# Fitting a minibinder to a DUF2703 domain

The surface this binder covers is mostly helical, with leucine, isoleucine and phenylalanine side chains lying among lysines and other polar residues. It belongs to a DUF2703 domain-containing protein from Desulfobacca acetoxidans, and the 69-residue binder meets it mainly through its own first and third helices.

Target sequence: MKQVKTIKITWERLVDDKGETCDRCRDTEIELDKAVRFLEKSLAPGGVHFSVEKRGLNFAEFSQDPSRSNRLWIDGRPLEKWVRAEVGQSPCWGPCQGAECRTLEVNGTIHETIPAELIIKAGLLAVQRQVKKLSGKHP

Starting binder: LLEVFLRAYGLRAQVKASLDDGYVDVYIYDANGDEVVRVRFSAREFLEDTDEVDIELMLEIFRYLERQQ

Predicted complex (target, then binder):
């Protein structure tokens, strides 16, 4: 019997009044789309699917907390918690106007763009957690 | 999940234990029988951290597929 499970991925980033983002967010969207395609193809035969919500921040929201931009949640948990990354900051340009924008540090490597591999890893970890919950084993 | 994943990409896995060094090698082959991924795990990782092994294998296959594009 097929088990249908949908894992929600939410991505939030600064979007200006023209609908544009900075380079690192643009590149992250490419990586996110790539990761979701891989995850969907890999796991759909097993009844696991992914839904993606891309949310925009306006400049007022961004100015209050620039670290909210380029943030990912998978199954309600921040990406950095899934992959044990440290959140940092670095200057970014374009719509961000030199603000200190979010970075992720993993194993000594600082990522301004979130690479597809990290998103895939987090997605797989989220699936494993859901499978364990559904089986009822080792609660 | 690894089995579902391998089937989705037409891949097959073979596991080979190295008794002398306490390692397990996992080989991934395509439909033509060509080796496309090889990953070594310690025997402890392979036997005790099965979920992590599966994830690492899936990530290595992702890296391989990226090189093909």
């Amino acid at each position: 019997m097929k088990q249908v499970k949908t894992i929600k991925i939410t991505w939030e980033r600064l979007v200006d009044d023209k609908g544009e983002t900075c380079d690192r967010c643009r590149d992250t969207e490419i990586e996110l789309d790539k990761a979701v395609r891989f995850l969907e193809k890999s796991l759909a035969p097993g009844g696991v699917h992914f839904s993606v919500e891309k949310r925009g921040l306006n400049f007022a929201e961004f100015s209050q907390d620039p670290s909210r931009s380029n943030r990912l949640w998978i199954d309600g948990r921040p990406l950095e918690k899934w992959v044990r990354a440290e959140v940092g900051q670095s200057p970014c340009w374009g719509p961000c106007q030199g603000a200190e924008c979010r970075t992720l540090e993993v194993n000594g490597t600082i990522h301004e763009t979130i690479p597809a591999e990290l998103i895939i890893k987090a997605g797989l970890l989220a699936v494993q957690r859901q499978v364990k919950k559904l089986s009822g084993k080792h609660p | 999940l690894l089995e579902v994943f391998l089937r989705a990409y037409g891949l097959r896995a073979q596991v080979k234990a190295s008794l002398d060094d306490g390692y397990v090698d996992v080989y991934i082959y395509d439909a033509n029988g060509d080796e496309v991924v090889r990953v070594r795990f310690s025997a402890r990782e392979f036997l005790e951290d099965t979920d992590e092994v599966d994830i690492e294998l899936m990530l290595e296959i992702f890296r391989y597929l990226e090189r093909q594009q």

Every structure and outcome here comes from a prediction, not from a laboratory measurement. Each variant adds one binder mutation to the best design so far and is compared with that design.

## I to V at position 55

The binder's I55, in helix 3, rests against the target's L124, L125 and Q128. What happens when it loses a methyl group?

Result: Predicted binding is about the same, so isoleucine stays. V55 no longer reaches Q128 but keeps both leucines, which may be the contacts that matter.

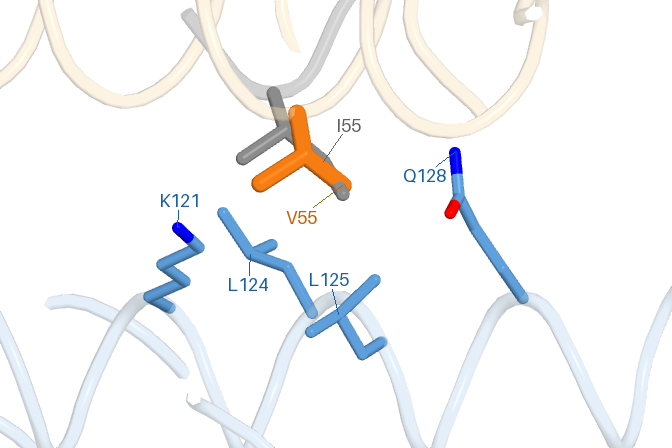
I to V at position 55 near K121, L124, L125 and Q128, with the old side chain gray, the new one orange and target residues blue. In every panel, a dashed line is a polar contact in that particular model; the discussion ignores those that don't recur across predictions.

## L to M at position 65

Late in helix 3, L65 leans on the target's F38. How does a flexible methionine compare?

Result: The calculation has no real preference, and leucine remains. M65 only grazes F38, suggesting that this contact contributes little.

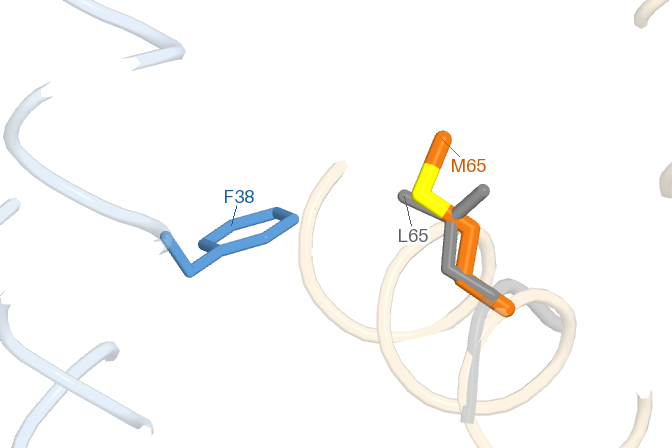
L to M at position 65, beside the target's F38.

## L to A at position 59

L59 sits midway along helix 3, against the target's E117, I120 and K121. What does trimming it to alanine do?

Result: The variant is strongly disfavored by the calculation and is dropped. No reliable bound arrangement emerges. Leucine probably fills space between I120 and the carbon stems of the charged residues that alanine leaves empty.

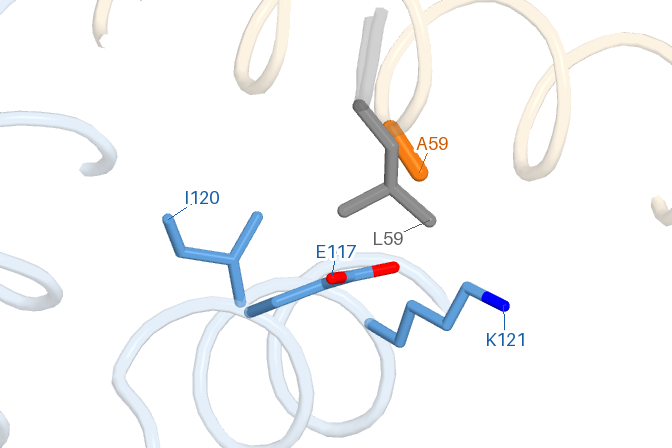
L to A at position 59, with the target's E117, I120 and K121.

## D to E at position 51

In helix 3, D51 touches the target's Q128, shares a backbone hydrogen bond with it, and forms a salt bridge with K132. Does a longer acid change things?

Result: Binding is predicted to be much the same, and aspartate is retained. E51 preserves these interactions and lies closer against K132, so either acid seems to serve.

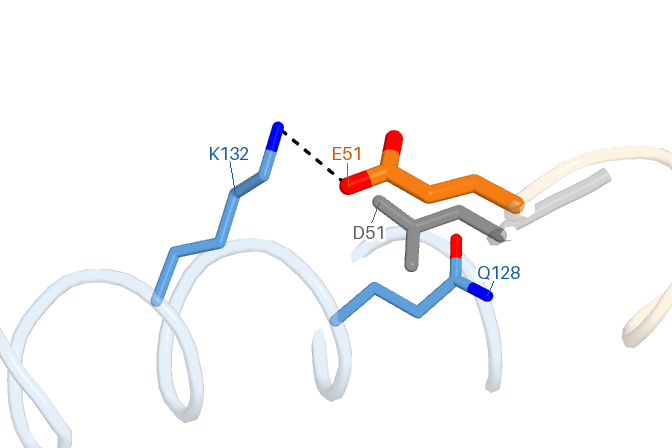
D to E at position 51, with the target's Q128 and K132.

## F to L at position 62

The ring of F62, in helix 3, contacts the target's K34, F38, A116, E117 and I120. How does leucine fare there?

Result: This variant is predicted to bind worse and is set aside. Its placement on the target is uncertain. Leucine is still hydrophobic, but may lack the broad, flat face this site needs.

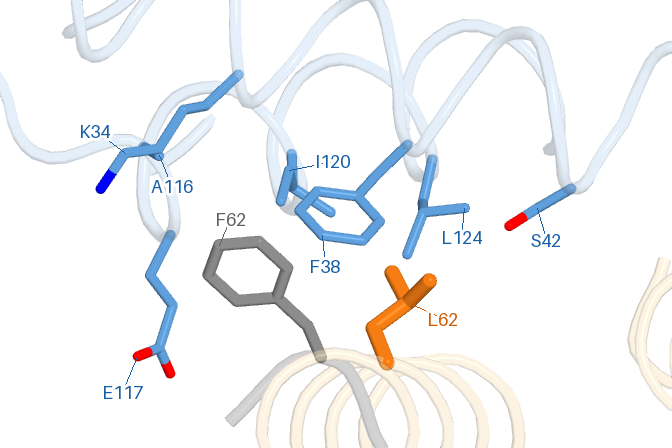
F to L at position 62, among the target's K34, F38, S42, A116, E117, I120 and L124.

## L to D at position 59

L59 lies against the target's E117, I120 and K121. What if it becomes an acid?

Result: The mutation is predicted to impair binding severely, so leucine stays. Again the complex has no dependable geometry. Although K121 offers an opposite charge, aspartate probably sacrifices nonpolar packing and may repel E117.

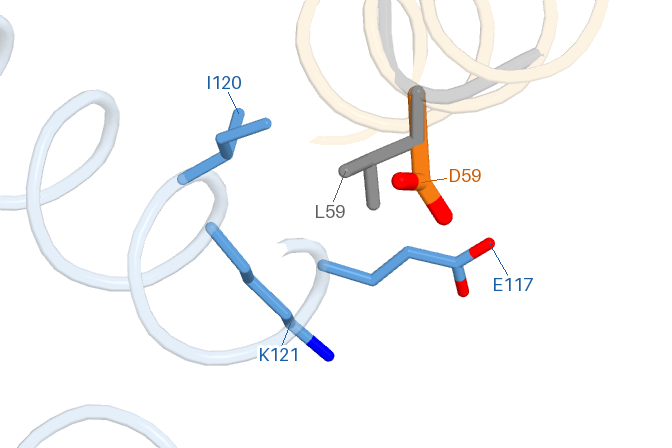
L to D at position 59, with the variant laid onto the earlier design's pose beside the target's E117, I120 and K121.

## E to P at position 56

The binder's E56, in helix 3, has no lasting contact with the target. What does proline do here?

Result: The calculation disfavors it, and it is discarded. P56 makes no stable contact either, while the binder's L1, D51 and F62 lose packing against the target's V127, Q128 and K34, respectively. Proline lacks the backbone hydrogen donor a helix uses and may distort this one.

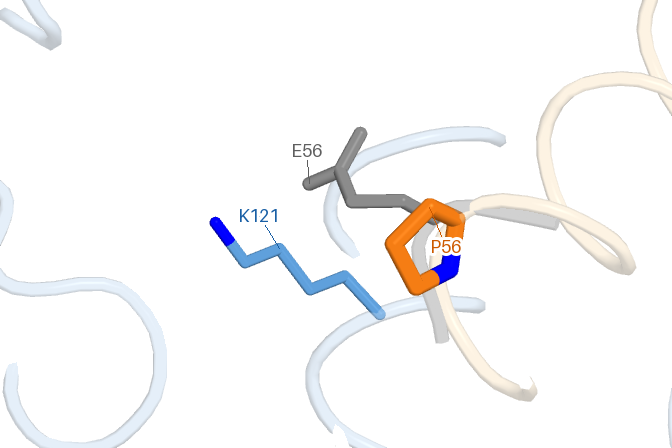
E to P at position 56, near the target's K121.

## E to S at position 66

Near the end of helix 3, E66 touches the target's K34 and forms a salt bridge with it. How does a small, neutral serine compare?

Result: Predicted binding hardly moves, and glutamate remains. S66 scarcely reaches K34, and the binder's L59 and F62 shed some contacts. The salt bridge appears dispensable, perhaps because water competes for both charges.

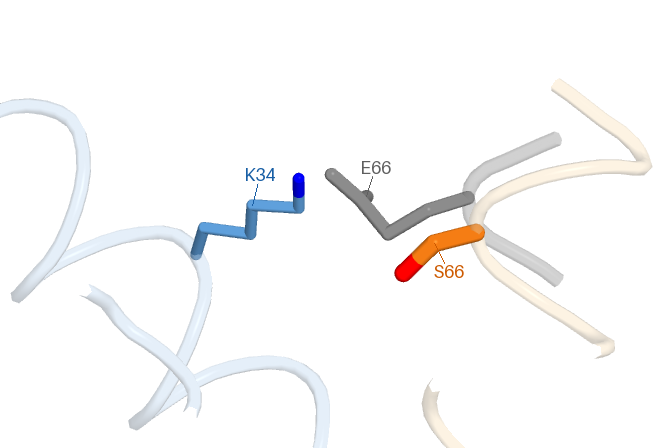
E to S at position 66, beside the target's K34.

## R to Y at position 63

R63, also in helix 3, lies against the target's E117 in a salt bridge. What follows from putting tyrosine there?

Result: Binding is predicted to be worse, so arginine is kept. Y63 touches E117 and hydrogen-bonds to it, but the neighboring F62 loses the target's K34 and E117. A neutral ring may be a poor replacement for the charge pair.

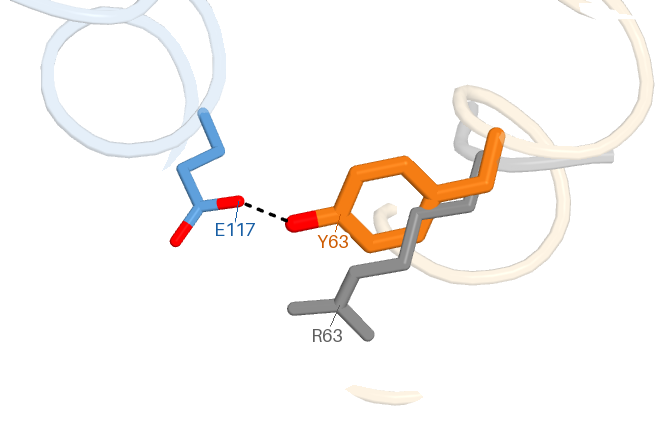
R to Y at position 63, beside the target's E117.

## F to M at position 62

F62 spans the target's K34, F38, A116, E117 and I120. How does a long, unbranched side chain do?

Result: The mutation is predicted to impair binding and is not adopted. M62 keeps F38 and I120 and adds L124, but loses the other partners, while the binder's Y9 slips off the target's F38 and K41. As with leucine, the missing ring is a plausible cause.

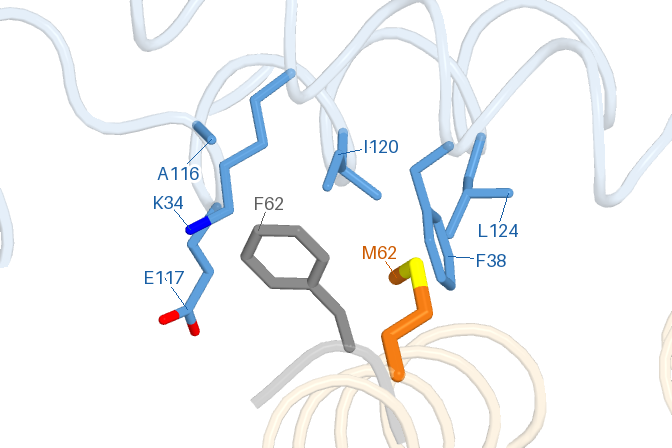
F to M at position 62, among the target's K34, F38, A116, E117, I120 and L124.

## R to H at position 12

R12, in the binder's first strand, makes no consistent target contact. Does histidine make a difference?

Result: The calculation is indifferent, and arginine stays. H12 likewise finds no regular partner, as expected for a position outside the interface.

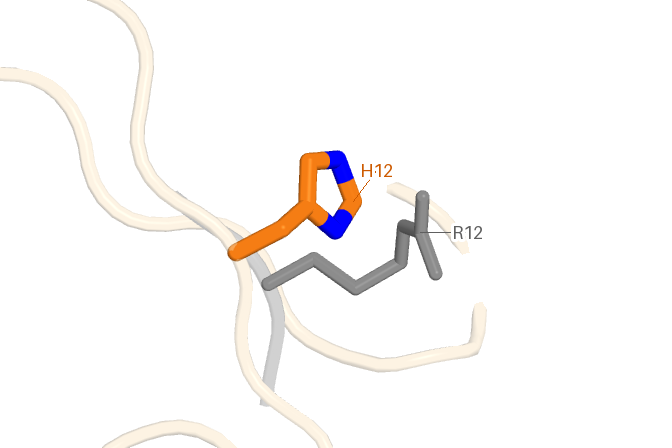
R to H at position 12, with no target residue close enough to be drawn.

## L to I at position 65

The binder's L65 contacts the target's F38. What if the side chain branches nearer the backbone?

Result: The variant is predicted to bind about equally well and is not carried forward. Like methionine, I65 only brushes F38, again suggesting a minor contact.

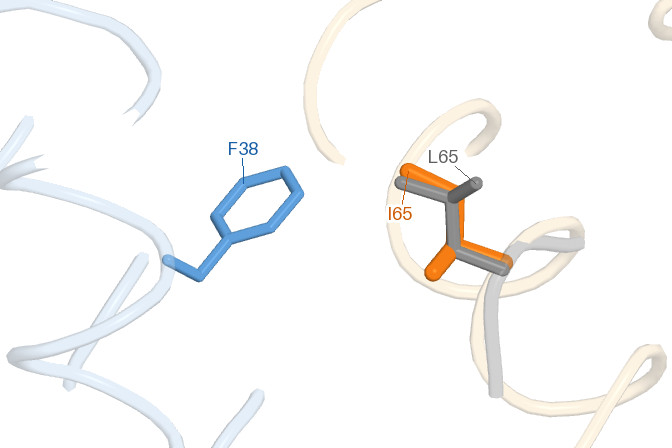
L to I at position 65, beside the target's F38.

## I to Y at position 55

I55 meets the target's L124, L125 and Q128. How does tyrosine fare in its place?

Result: The variant is predicted to bind far worse, and isoleucine remains. The prediction cannot place the binder with confidence. Since the smaller valine is tolerated, the ring may be too bulky.

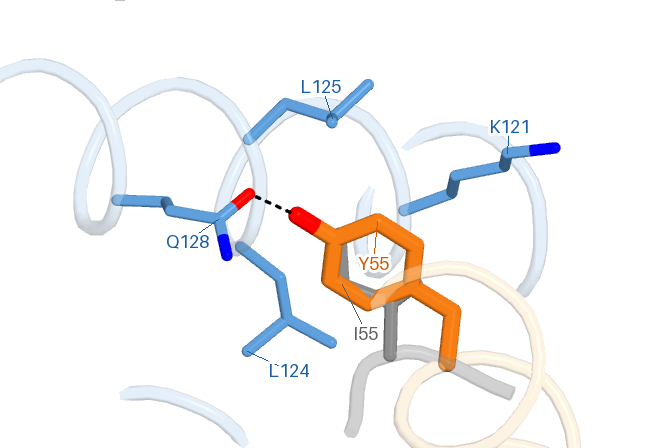
I to Y at position 55, with the target's K121, L124, L125 and Q128.

## F to Y at position 62

F62 touches the target's K34, F38, A116, E117 and I120. What does adding a hydroxyl to its ring do?

Result: The mutation is strongly favored by the calculation, and this variant becomes the best design so far. Y62 holds F38, E117 and I120 but gives up K34 and A116, and the binder's L59 loses the target's E117 and I120. The contacts do not explain the gain. Tyrosine keeps the ring that leucine and methionine lack, and its hydroxyl may suit the polar surroundings.

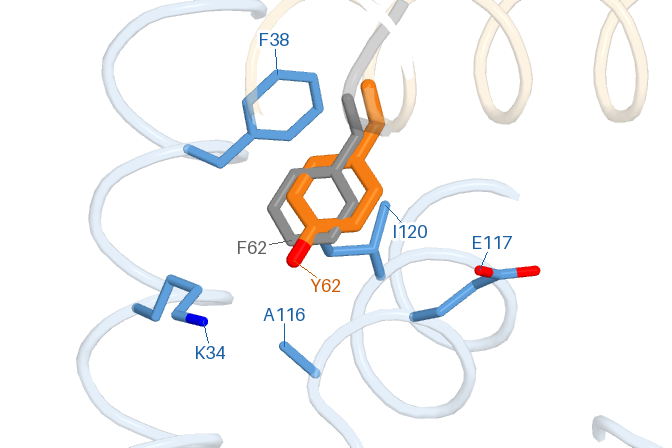
F to Y at position 62, among the target's K34, F38, A116, E117 and I120.

## Y to H at position 9

In helix 1, Y9 contacts the target's F38, K41 and S42, with a hydrogen bond to S42. How does a smaller polar ring compare?

Result: Histidine is predicted to improve binding and is carried forward alongside Y62. H9 has the same partners and still hydrogen-bonds to S42, so the contacts leave the improvement unexplained.

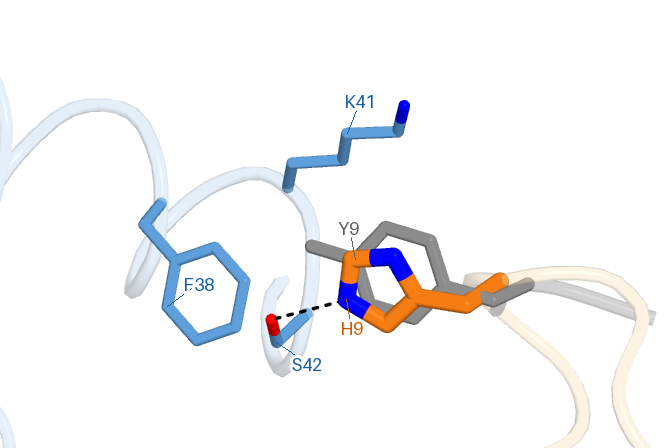
Y to H at position 9, with the target's F38, K41 and S42.

## F to Y at position 5

F5, in helix 1, rests on the target's F38 and S42. What does a hydroxyl do on this ring?

Result: Predicted binding is essentially unchanged, so phenylalanine stays. Y5 keeps both partners and also reaches L124, showing that an extra contact need not bring a benefit.

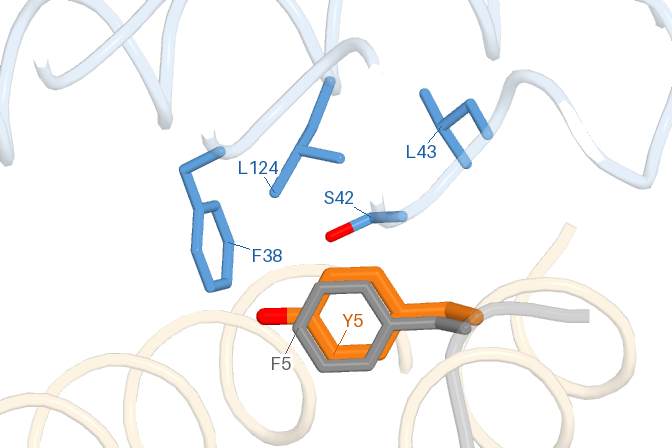
F to Y at position 5, with the target's F38, S42, L43 and L124.

## L to M at position 1

In the best design so far, the binder's first residue sits in a loop, touching the target's L43 and V127. What happens with methionine?

Result: The variant is predicted to bind better, and M1 joins H9 and Y62. It keeps both partners and adds L124 and Q128, while the binder's V4 picks up the target's P45. The longer, flexible chain probably covers this largely nonpolar patch more fully.

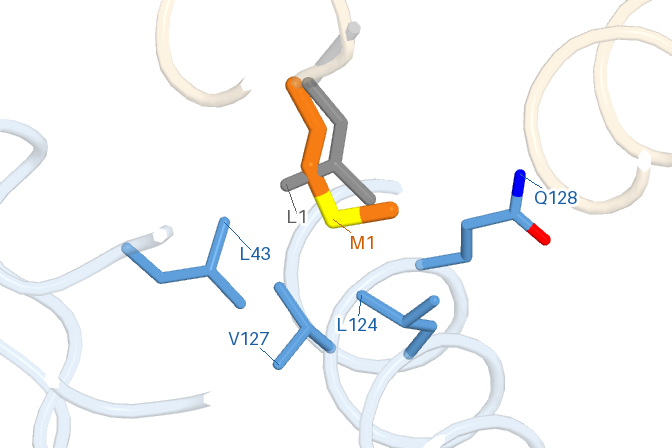
L to M at position 1, with the target's L43, L124, V127 and Q128.

## I to F at position 55

I55 still lies against the target's L124, L125 and Q128. How does a ring without a hydroxyl do?

Result: The calculation disfavors it by a wide margin, and it is dropped. F55 keeps those partners and adds K121, but the binder's M1 loses the target's L124, and D51 trades its backbone hydrogen bond with Q128 for another kind. With both rings faring poorly, bulk is the likely problem.

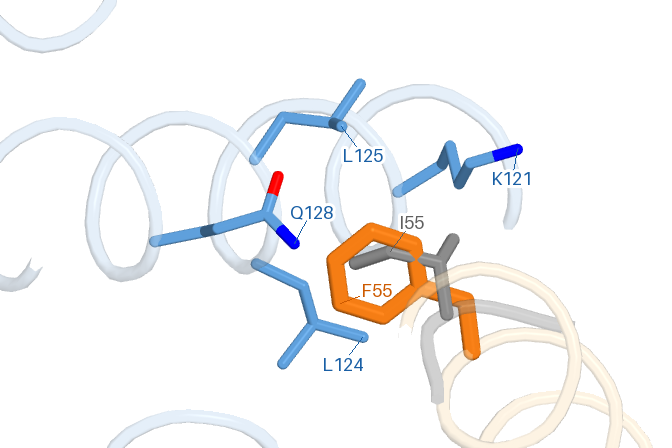
I to F at position 55, with the target's K121, L124, L125 and Q128.

## A to K at position 8

The small A8, in helix 1, touches the target's S42. What does a long, positive side chain do there?

Result: Lysine is predicted to impair binding, so alanine stays. K8 contacts the target's K41, S42 and P45, while the binder's H9 loses its packing on K41 and S42. Crowding, or repulsion from K41, may be responsible.

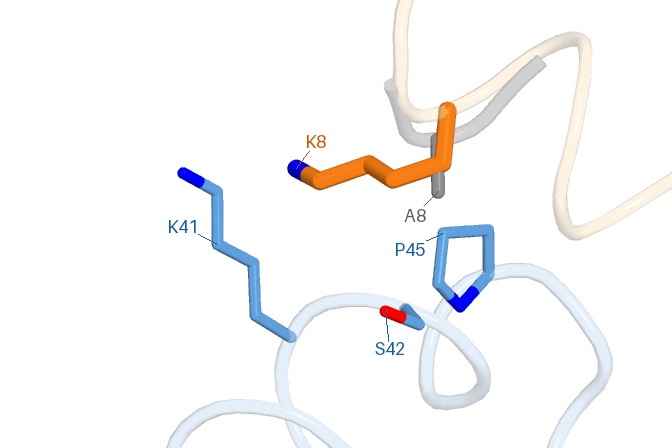
A to K at position 8, with the target's K41, S42 and P45.

## What the target wants from a binder

The best design overall combines F to Y at position 62, Y to H at position 9 and L to M at position 1. It is predicted to bind far better than the starting binder, with a confidently modelled interface.

Final binder: MLEVFLRAHGLRAQVKASLDDGYVDVYIYDANGDEVVRVRFSAREFLEDTDEVDIELMLEIYRYLERQQ

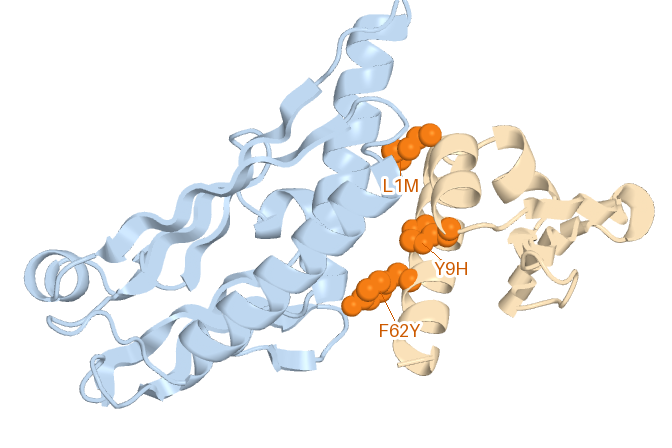
The whole final complex, with the target pale blue, the binder pale orange and the side chains that differ from the start as orange spheres.

Binder positions 55, 59 and 62 in helix 3 appear to carry the interface. The predictions favor a compact, branched hydrophobic residue at 55 against the target's L124 and L125, leucine at 59 beside K121, and an aromatic ring at 62, preferably tyrosine, against F38 and I120. They also favor arginine at 63 opposite the target's E117, histidine at 9 and a small residue at 8 beside S42, and methionine at 1 across L43, L124 and V127.

Binder positions 5, 12, 51, 65 and 66 tolerate the substitutions tried. The calculations argue against rings at 55, alanine or aspartate at 59, leucine or methionine at 62, tyrosine at 63, lysine at 8, and proline at 56 within the binding helix.